The binder covered a mostly β-strand surface of a TIGR02266 family protein from Cystobacterineae, where aromatic side chains lie among threonines, arginines and glutamates, with loops alongside. All structures and outcomes here were computed, and none reflects a measured affinity.

Target sequence: MDGNRRHKRIPSRLRCWCEGDNVTFYARVGDLSEGGLFLRTSTPLARGSRTLVRLHGEDRHELRAEATVIWARSEESSAAQGGEQAGPPGMGLQFAELAPPALEHLRRILAQEQRGTGALD

Starting design, a 94-residue minibinder and the first lead: GLRVIFDINVKTGERRLRVFDKDGKLILDEDATKEIIFSEKELKLLEKAKKTPEGRDDFIKAILEKFIDLVKKNGLPVTDDDEFVFRIIDSNNQ

Predicted starting complex, target first:
């Protein structure tokens, strides 16, 4: 039975490095999931752009993940969508298929972010 | 937070700093060519940055503190909510 599953998006305070077409972003992650992230930027890359994302959690190891821009919201596009309902500028990034060690690393980062948004132990 | 854009034009040598506030208003626009001086190591990293994404990452990490210091020198506080965009420009146009 095919289910239409969506990865849970978790708010994030992380910054990440995102390398694209002659541009490097060091910017705030809006939310993060097993399938991708939303990067807050007023100058998003075009849909279809290939990128390399670098994330740090509490570990010293850097997670490196290839990702593609699957949607972008520019400041102009946000205004054209009626202003009040427009989301912040940025781009949605979809991770390429991650090898198991990288996926486990991503899951640890997600767990760390979930604990960071919740109460202390 | 602030949006801080640093352009590095590898054809002209121009280095430019622009800062926008949270409302998108341009609040700083400075020619940083003479303010940001790259060391020999950073210049070698810049050459790698022209060729590979890994080289670009290394270069930008190496110069980040200089860039942040220039923003602070202009009287702007740098906070955790700030966005930094680094552009490597290989043309006479921006």
């Amino acid at each position: 039975m095919d289910g239409n599953r969506r990865h849970k998006r978790i708010p994030s305070r992380l910054r990440c490095w995102c390398e694209g077409d002659n541009v490097t972003f060091y910017a705030r992650v809006g939310d993060l999931s097993e399938g991708g992230l939303f990067l807050r930027t007023s100058t998003p890359l075009a849909r279809g752009s290939r990128t390399l994302v670098r994330l740090h959690g509490e570990d010293r190891h850097e997670l490196r993940a290839e990702a593609t821009v699957i949607w972008a919201r520019s400041e102009e596009s946000s205004a054209a969508q009626g202003g009040e309902q427009a989301g912040p500028p940025g781009m949605g990034l979809q991770f390429a298929e991650l090898a198991p060690p990288a996926l486990e690393h991503l899951r640890r980062i997600l767990a760390q972010e979930q604990r960071g948004t919740g109460a202390l132990d | 937070g602030l949006r801080v854009i640093f352009d590095i034009n590898v054809k002209t040598g121009e280095r430019r700093l622009r800062v926008f506030d949270k409302d998108g208003k341009l609040i700083l626009d400075e020619d940083a060519t003479k303010e940001i001086i790259f060391s020999e190591k950073e210049l070698k990293l810049l050459e790698k940055a022209k060729k590979t994404p890994e080289g670009r990452d290394d270069f930008i990490k190496a110069i980040l503190e200089k860039f942040i210091d220039l923003v602070k020198k202009n009287g702007l506080p740098v906070t955790d909510d700030d966005e930094f965009v680094f552009r490597i420009i290989d043309s006479n146009n921006q």

## Step 1: R56L+D82N

Binder Arg56 lay in helix 2 and Asp82 in a loop, their contacts unknown because the starting design could not be placed reliably. The variant was one to drop, predicted to bind worse. Its placement was also uncertain, leaving the loss unexplained.

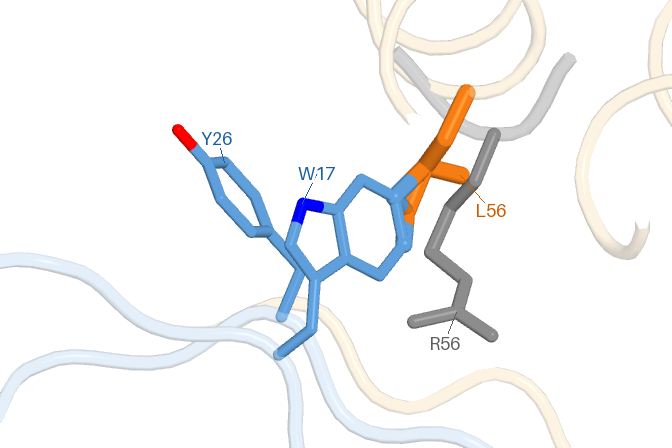
R56L near target Trp17 and Tyr26 (blue), with the old side chain (gray) overlaid on the new (orange). These views use one predicted model apiece and draw its polar contacts as dashes; a bond that most other predictions lack is treated as absent in the text.

## Step 2: E83Q

Binder Glu83, in strand 4 with no assignable partners, became its neutral amide. E83Q rendered the binder less potent in prediction. No dependable pose emerged, but the charge may have mattered.

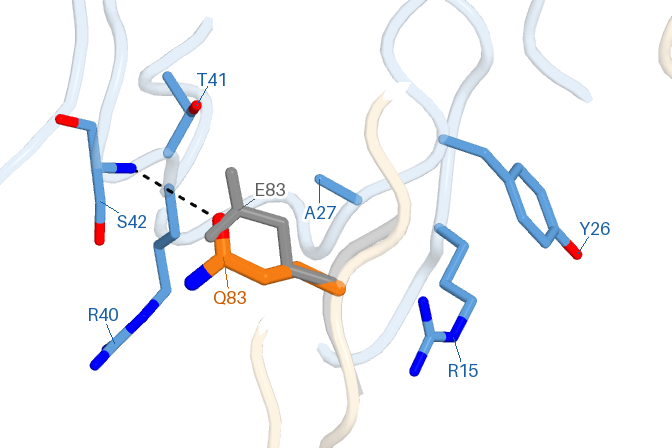
E83Q near target Ala27, Thr41 and Ser42.

## Step 3: R56F+K61E

Two positive residues in binder helix 2, their partners unknown, became aromatic and acidic. Predicted association was disfavored relative to the current lead. The pose stayed unresolved, and neither mutation could be blamed alone.

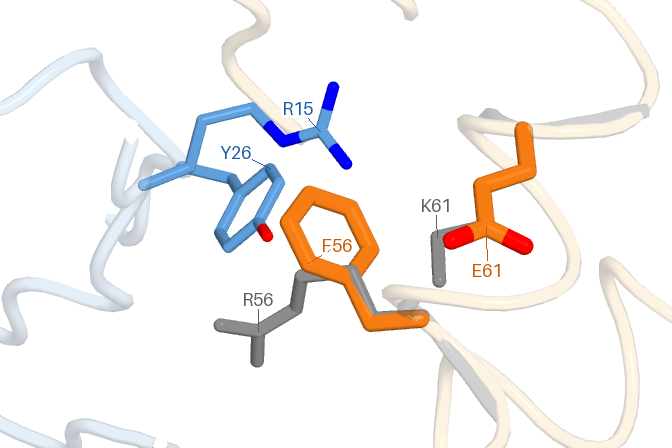
R56F+K61E overlaid near target Arg15 and Tyr26.

## Step 4: E83S

Binder Glu83 became a short, polar serine. Relative to the current lead, computed binding deteriorated. Docking remained uncertain, though serine perhaps lacked glutamate's reach or charge.

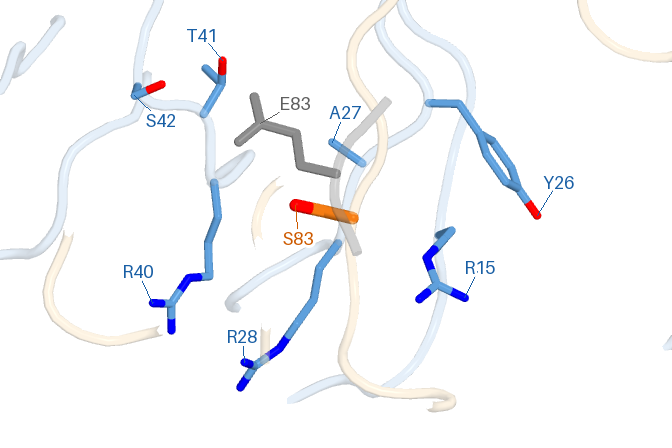
E83S near target Arg28, Thr41 and Ser42.

## Step 5: E83K

Lysine reversed the charge of binder Glu83. The variant was dropped, with weaker binding predicted. Its contacts were unresolved, but length alone seemed insufficient.

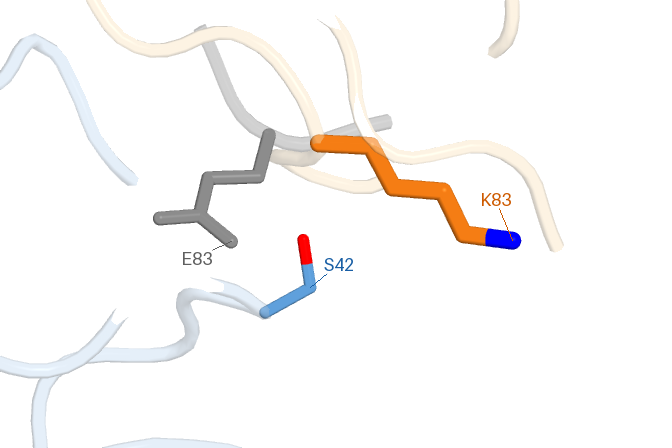
E83K overlaid near target Ser42.

## Step 6: E83H

Histidine put a polar ring in place of binder Glu83. This left the binder less potent in the model, again without a trustworthy pose. All four replacements had removed the carboxylate, the likeliest common cause.

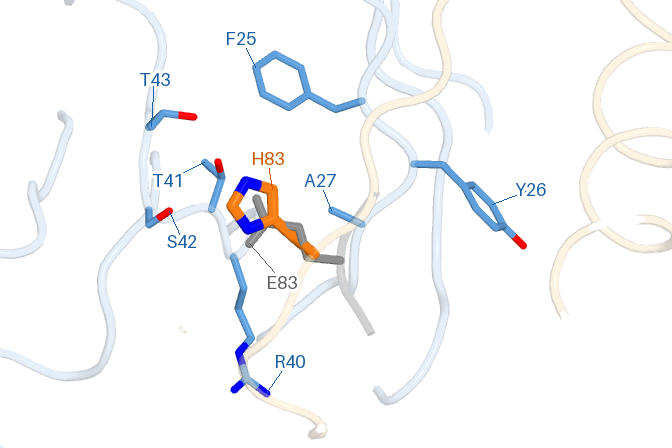
E83H near target Thr41, Ser42 and Thr43.

## Step 7: E54R+F84V

Binder Glu54 in helix 2 switched charge and Phe84 in strand 4 lost its ring; neither had established contacts. Modelled association was on par with the current lead, which was retained. Arg54 found no lasting partner, while Val84 made a backbone hydrogen bond to target Arg15 without evident benefit.

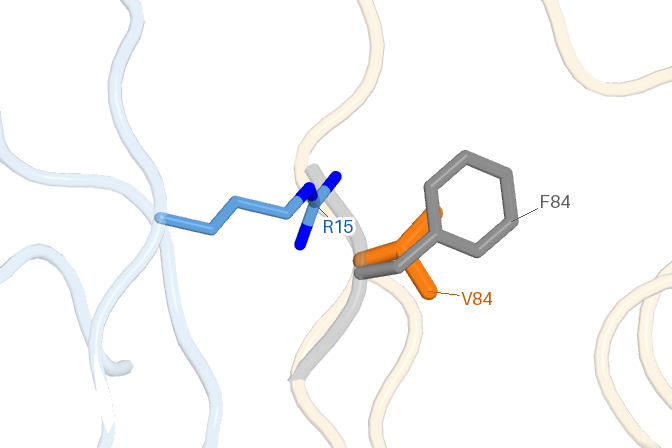
F84V overlaid near target Arg15.

## Step 8: I88L

Binder Ile88 in strand 4, its contacts undefined, became its isomer leucine. Predicted binding persisted essentially unchanged, and the mutation was set aside. Leu88 only grazed target Asn22, probably too lightly to matter.

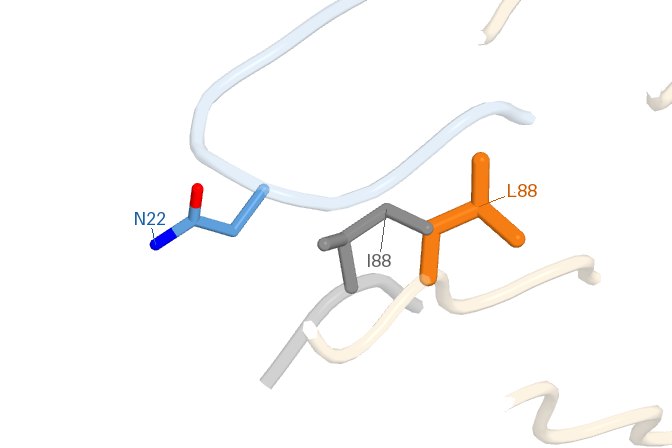
I88L beside target Asn22.

## Step 9: R3I+R87K

Binder Arg3 in strand 1 became hydrophobic, while position 87 in strand 4 stayed positive; their partners were unknown. The variant brought no predicted gain or loss and was not kept. No reliable structure was available to explain this.

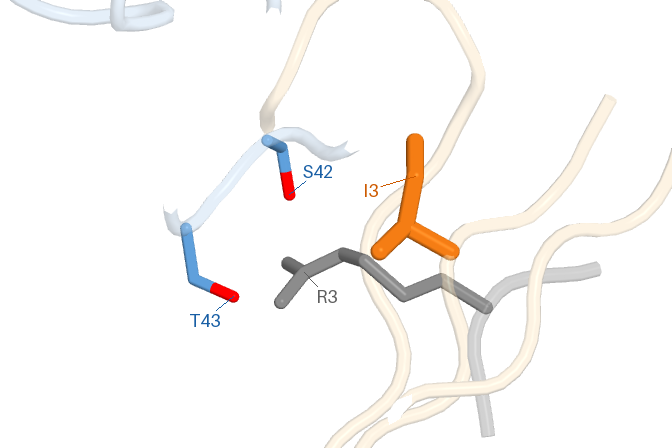
R3I near target Ser42 and Thr43.

## Step 10: P53R+F86N

Binder Pro53 in helix 2 and Phe86 in strand 4, both still unplaced, gave way to polar residues. The pair lowered predicted binding potency. Losing the aromatic ring might have contributed, but the pose was uncertain and the two effects were confounded.

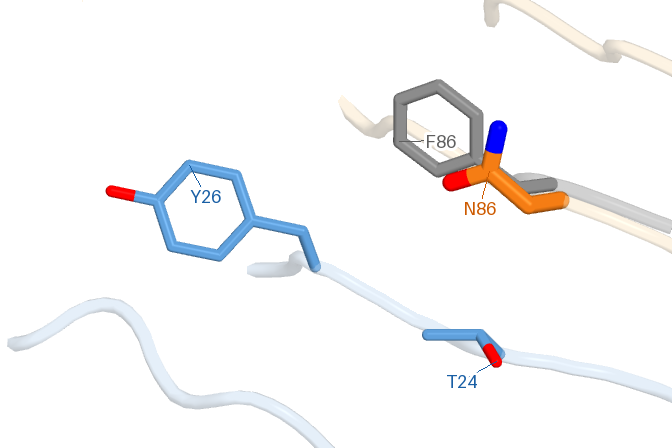
F86N near target Thr24 and Tyr26.

## Step 11: I60S

Binder Ile60 in helix 2, with no known contacts, shrank to serine. Predicted association was strongly favored over the starting design, and this variant became the current lead. In a now credible pose, Ser60 rested against target Trp17 and Thr24. The β-branched isoleucine may have kept the helix from settling there.

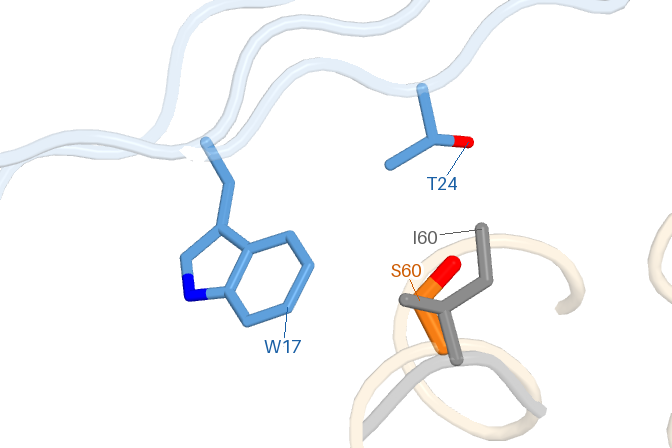
I60S beside target Trp17 and Thr24.

## Step 12: D23N+D57I

Binder loop residue Asp23 had brushed target Glu75, while Asp57 in helix 2 had formed a salt bridge with target Arg54. Relative to the current lead, computed binding improved greatly, and both mutations were carried forward.

Asn23 had no consistent partner, Ile57 made a backbone hydrogen bond to target Thr24, and binder Arg3 lost its packing against target Thr43. A hydrophobic residue at binder position 57 may suit this aromatic surface better than a carboxylate, which is costly to bury. The contacts did not establish that, however, and neither mutation was tested alone.

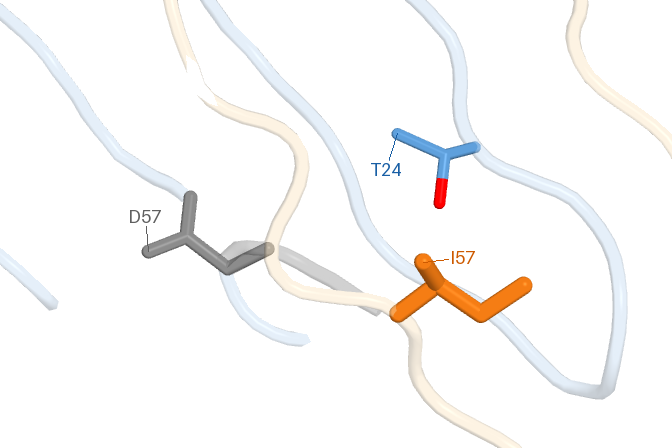
D57I overlaid near target Thr24.

## Step 13: E83K

Lysine again replaced binder Glu83, which in the current lead lay against target Thr41 and hydrogen-bonded to it and to the Ser42 backbone. The variant was discarded, predicted to bind far worse. It could no longer be placed reliably, plausibly because lysine cannot accept hydrogen bonds as a carboxylate does.

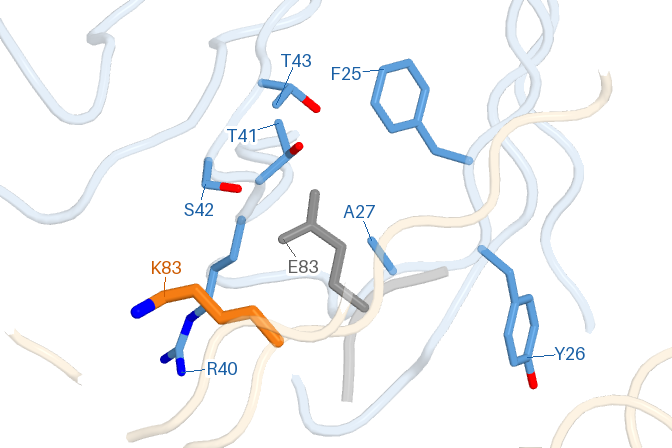
E83K near target Arg40, Thr41 and Ser42.

## Step 14: F67V

Binder Phe67 in helix 2, which made no sustained target contact, became the smaller valine. F67V rendered the binder more potent in prediction and joined the current lead.

Val67 also stayed off the interface. Elsewhere, binder Glu54 gained a backbone hydrogen bond to target Arg54, and binder Arg56 a hydrogen bond to target Asn22, while binder Ile88 lost its backbone pairing with that asparagine. The effect was presumably indirect, perhaps a repacking that shifted helix 2.

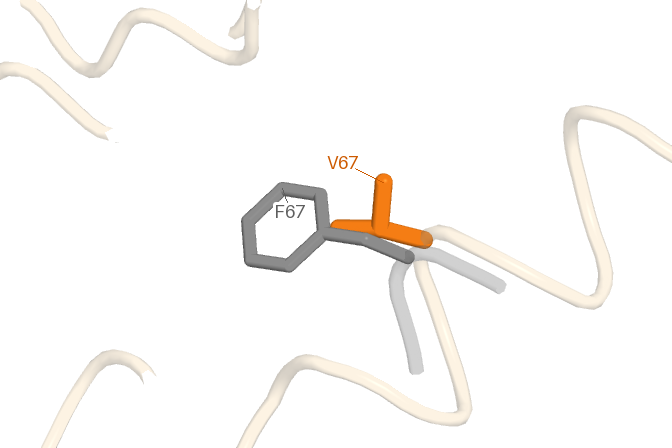
F67V, with no target residue close enough to draw.

## Step 15: R56Q+S60L

Binder Arg56 had held a salt bridge to target Glu19 and a hydrogen bond to Asn22, while binder Ser60 met target Trp17 and Thr24. Expected association was level with the current lead, so neither mutation was kept.

Gln56 only skimmed the target, whereas Leu60 retained serine's partners. Binder Phe86 gained packing against target Thr24, and binder Glu83 gained a hydrogen bond to target Ser42 but left Ala27. Gains and losses may have cancelled. Since leucine was accommodated, isoleucine's earlier drawback was more likely shape than size.

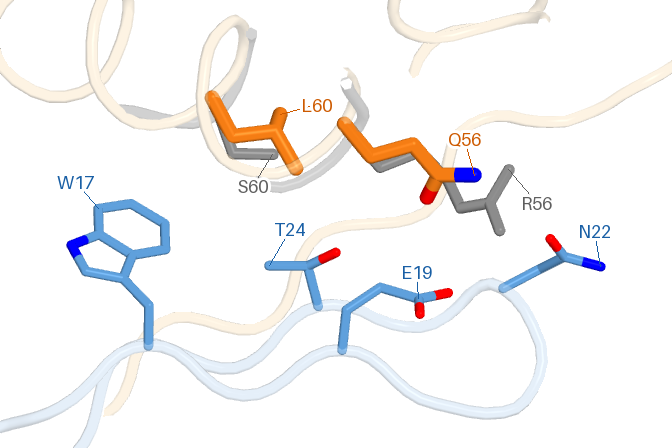
R56Q+S60L beside target Trp17, Glu19, Asn22 and Thr24.

## Step 16: D80A+D81Q

These mutations neutralized binder loop residues Asp80 and Asp81, salt-bridged to target Arg15 and Arg28 respectively. Predicted binding held about steady, and the current lead stood. Ala80 only brushed target Arg15 and Arg28, as Gln81 did Arg28 and Arg40. The bridges probably contributed little, as is common when water competes for charges.

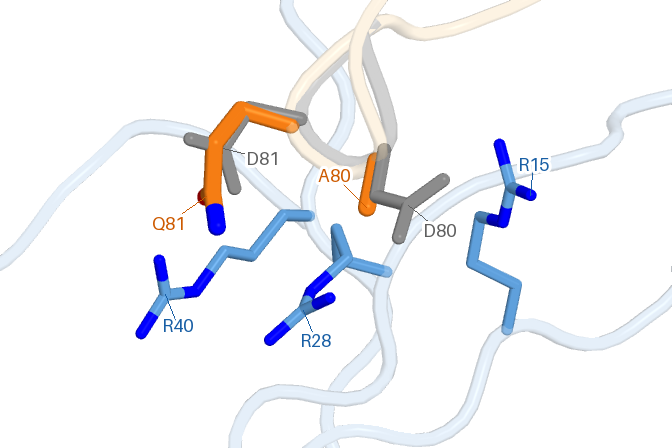
D80A+D81Q near target Arg15, Arg28 and Arg40.

## Step 17: D80E

Binder Asp80, paired with target Arg15 and making a backbone hydrogen bond to Arg28, was lengthened by one carbon. The variant offered no computed gain or loss and was not adopted. Glu80 still touched Arg15 and kept the hydrogen bond, but its salt bridge moved to Arg28, suggesting an even trade.

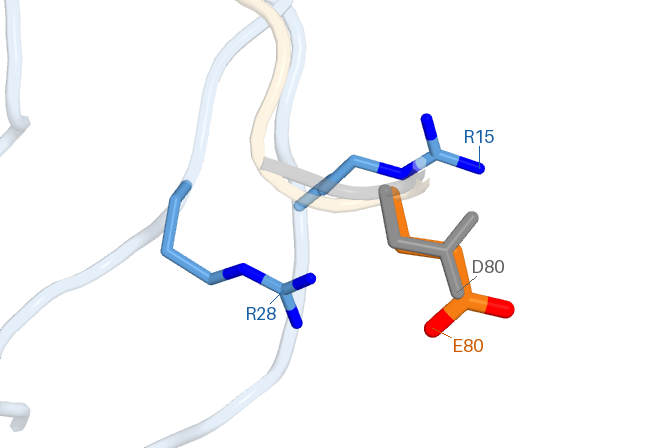
D80E beside target Arg15 and Arg28.

## Step 18: P53R

Arginine replaced binder Pro53, which had leaned on target Glu19. P53R made the binder neither more nor less potent in prediction and was left out. Arg53 contacted target Glu19 and Leu52 and formed a salt bridge with Glu66, while binder Glu54 gained one with target Arg64. These pairs may have barely repaid the cost of ordering flexible side chains.

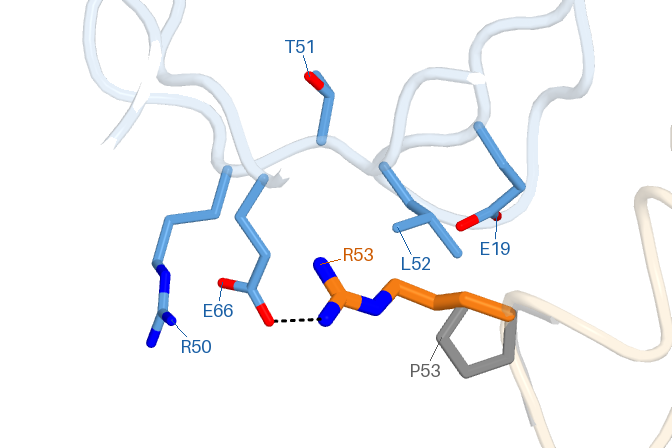
P53R near target Glu19, Leu52 and Glu66.

## The resulting design

The best design, from step 14, carried D23N+D57I+I60S+F67V. It had a confidently modelled interface and was predicted to bind far better than the start.

Final sequence: GLRVIFDINVKTGERRLRVFDKNGKLILDEDATKEIIFSEKELKLLEKAKKTPEGRIDFSKAILEKVIDLVKKNGLPVTDDDEFVFRIIDSNNQ

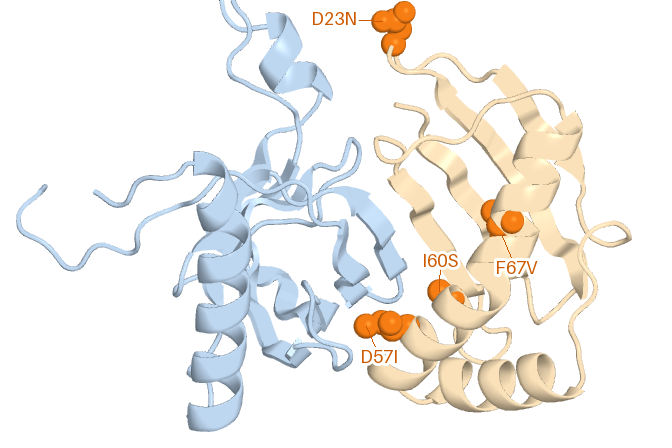
The final complex, with the target pale blue, the binder pale orange and the mutated side chains as orange spheres.

The predictions favored a binder that paired a strand with the target's sheet and laid a helix over target Trp17. In strand 4, binder Phe84 and Phe86 made backbone hydrogen bonds with target Tyr26 and Thr24, and packed against Tyr26 and Trp17 respectively. The clearest side-chain preference was glutamate at binder position 83, facing target Thr41 and Ser42; every neutral or positive replacement tried fared worse.

In helix 2, the favored design set hydrophobic Ile57 against target Trp17, Glu19 and Arg54, and binder Leu64 against target Trp17 and Tyr26. Binder position 60 accepted serine, or leucine alongside R56Q, and position 67 preferred valine to phenylalanine despite lying off the interface. The predictions argued against isoleucine at 60, against losing the carboxylate at 83, and against relying on salt bridges around binder positions 53, 80 and 81 for stronger binding.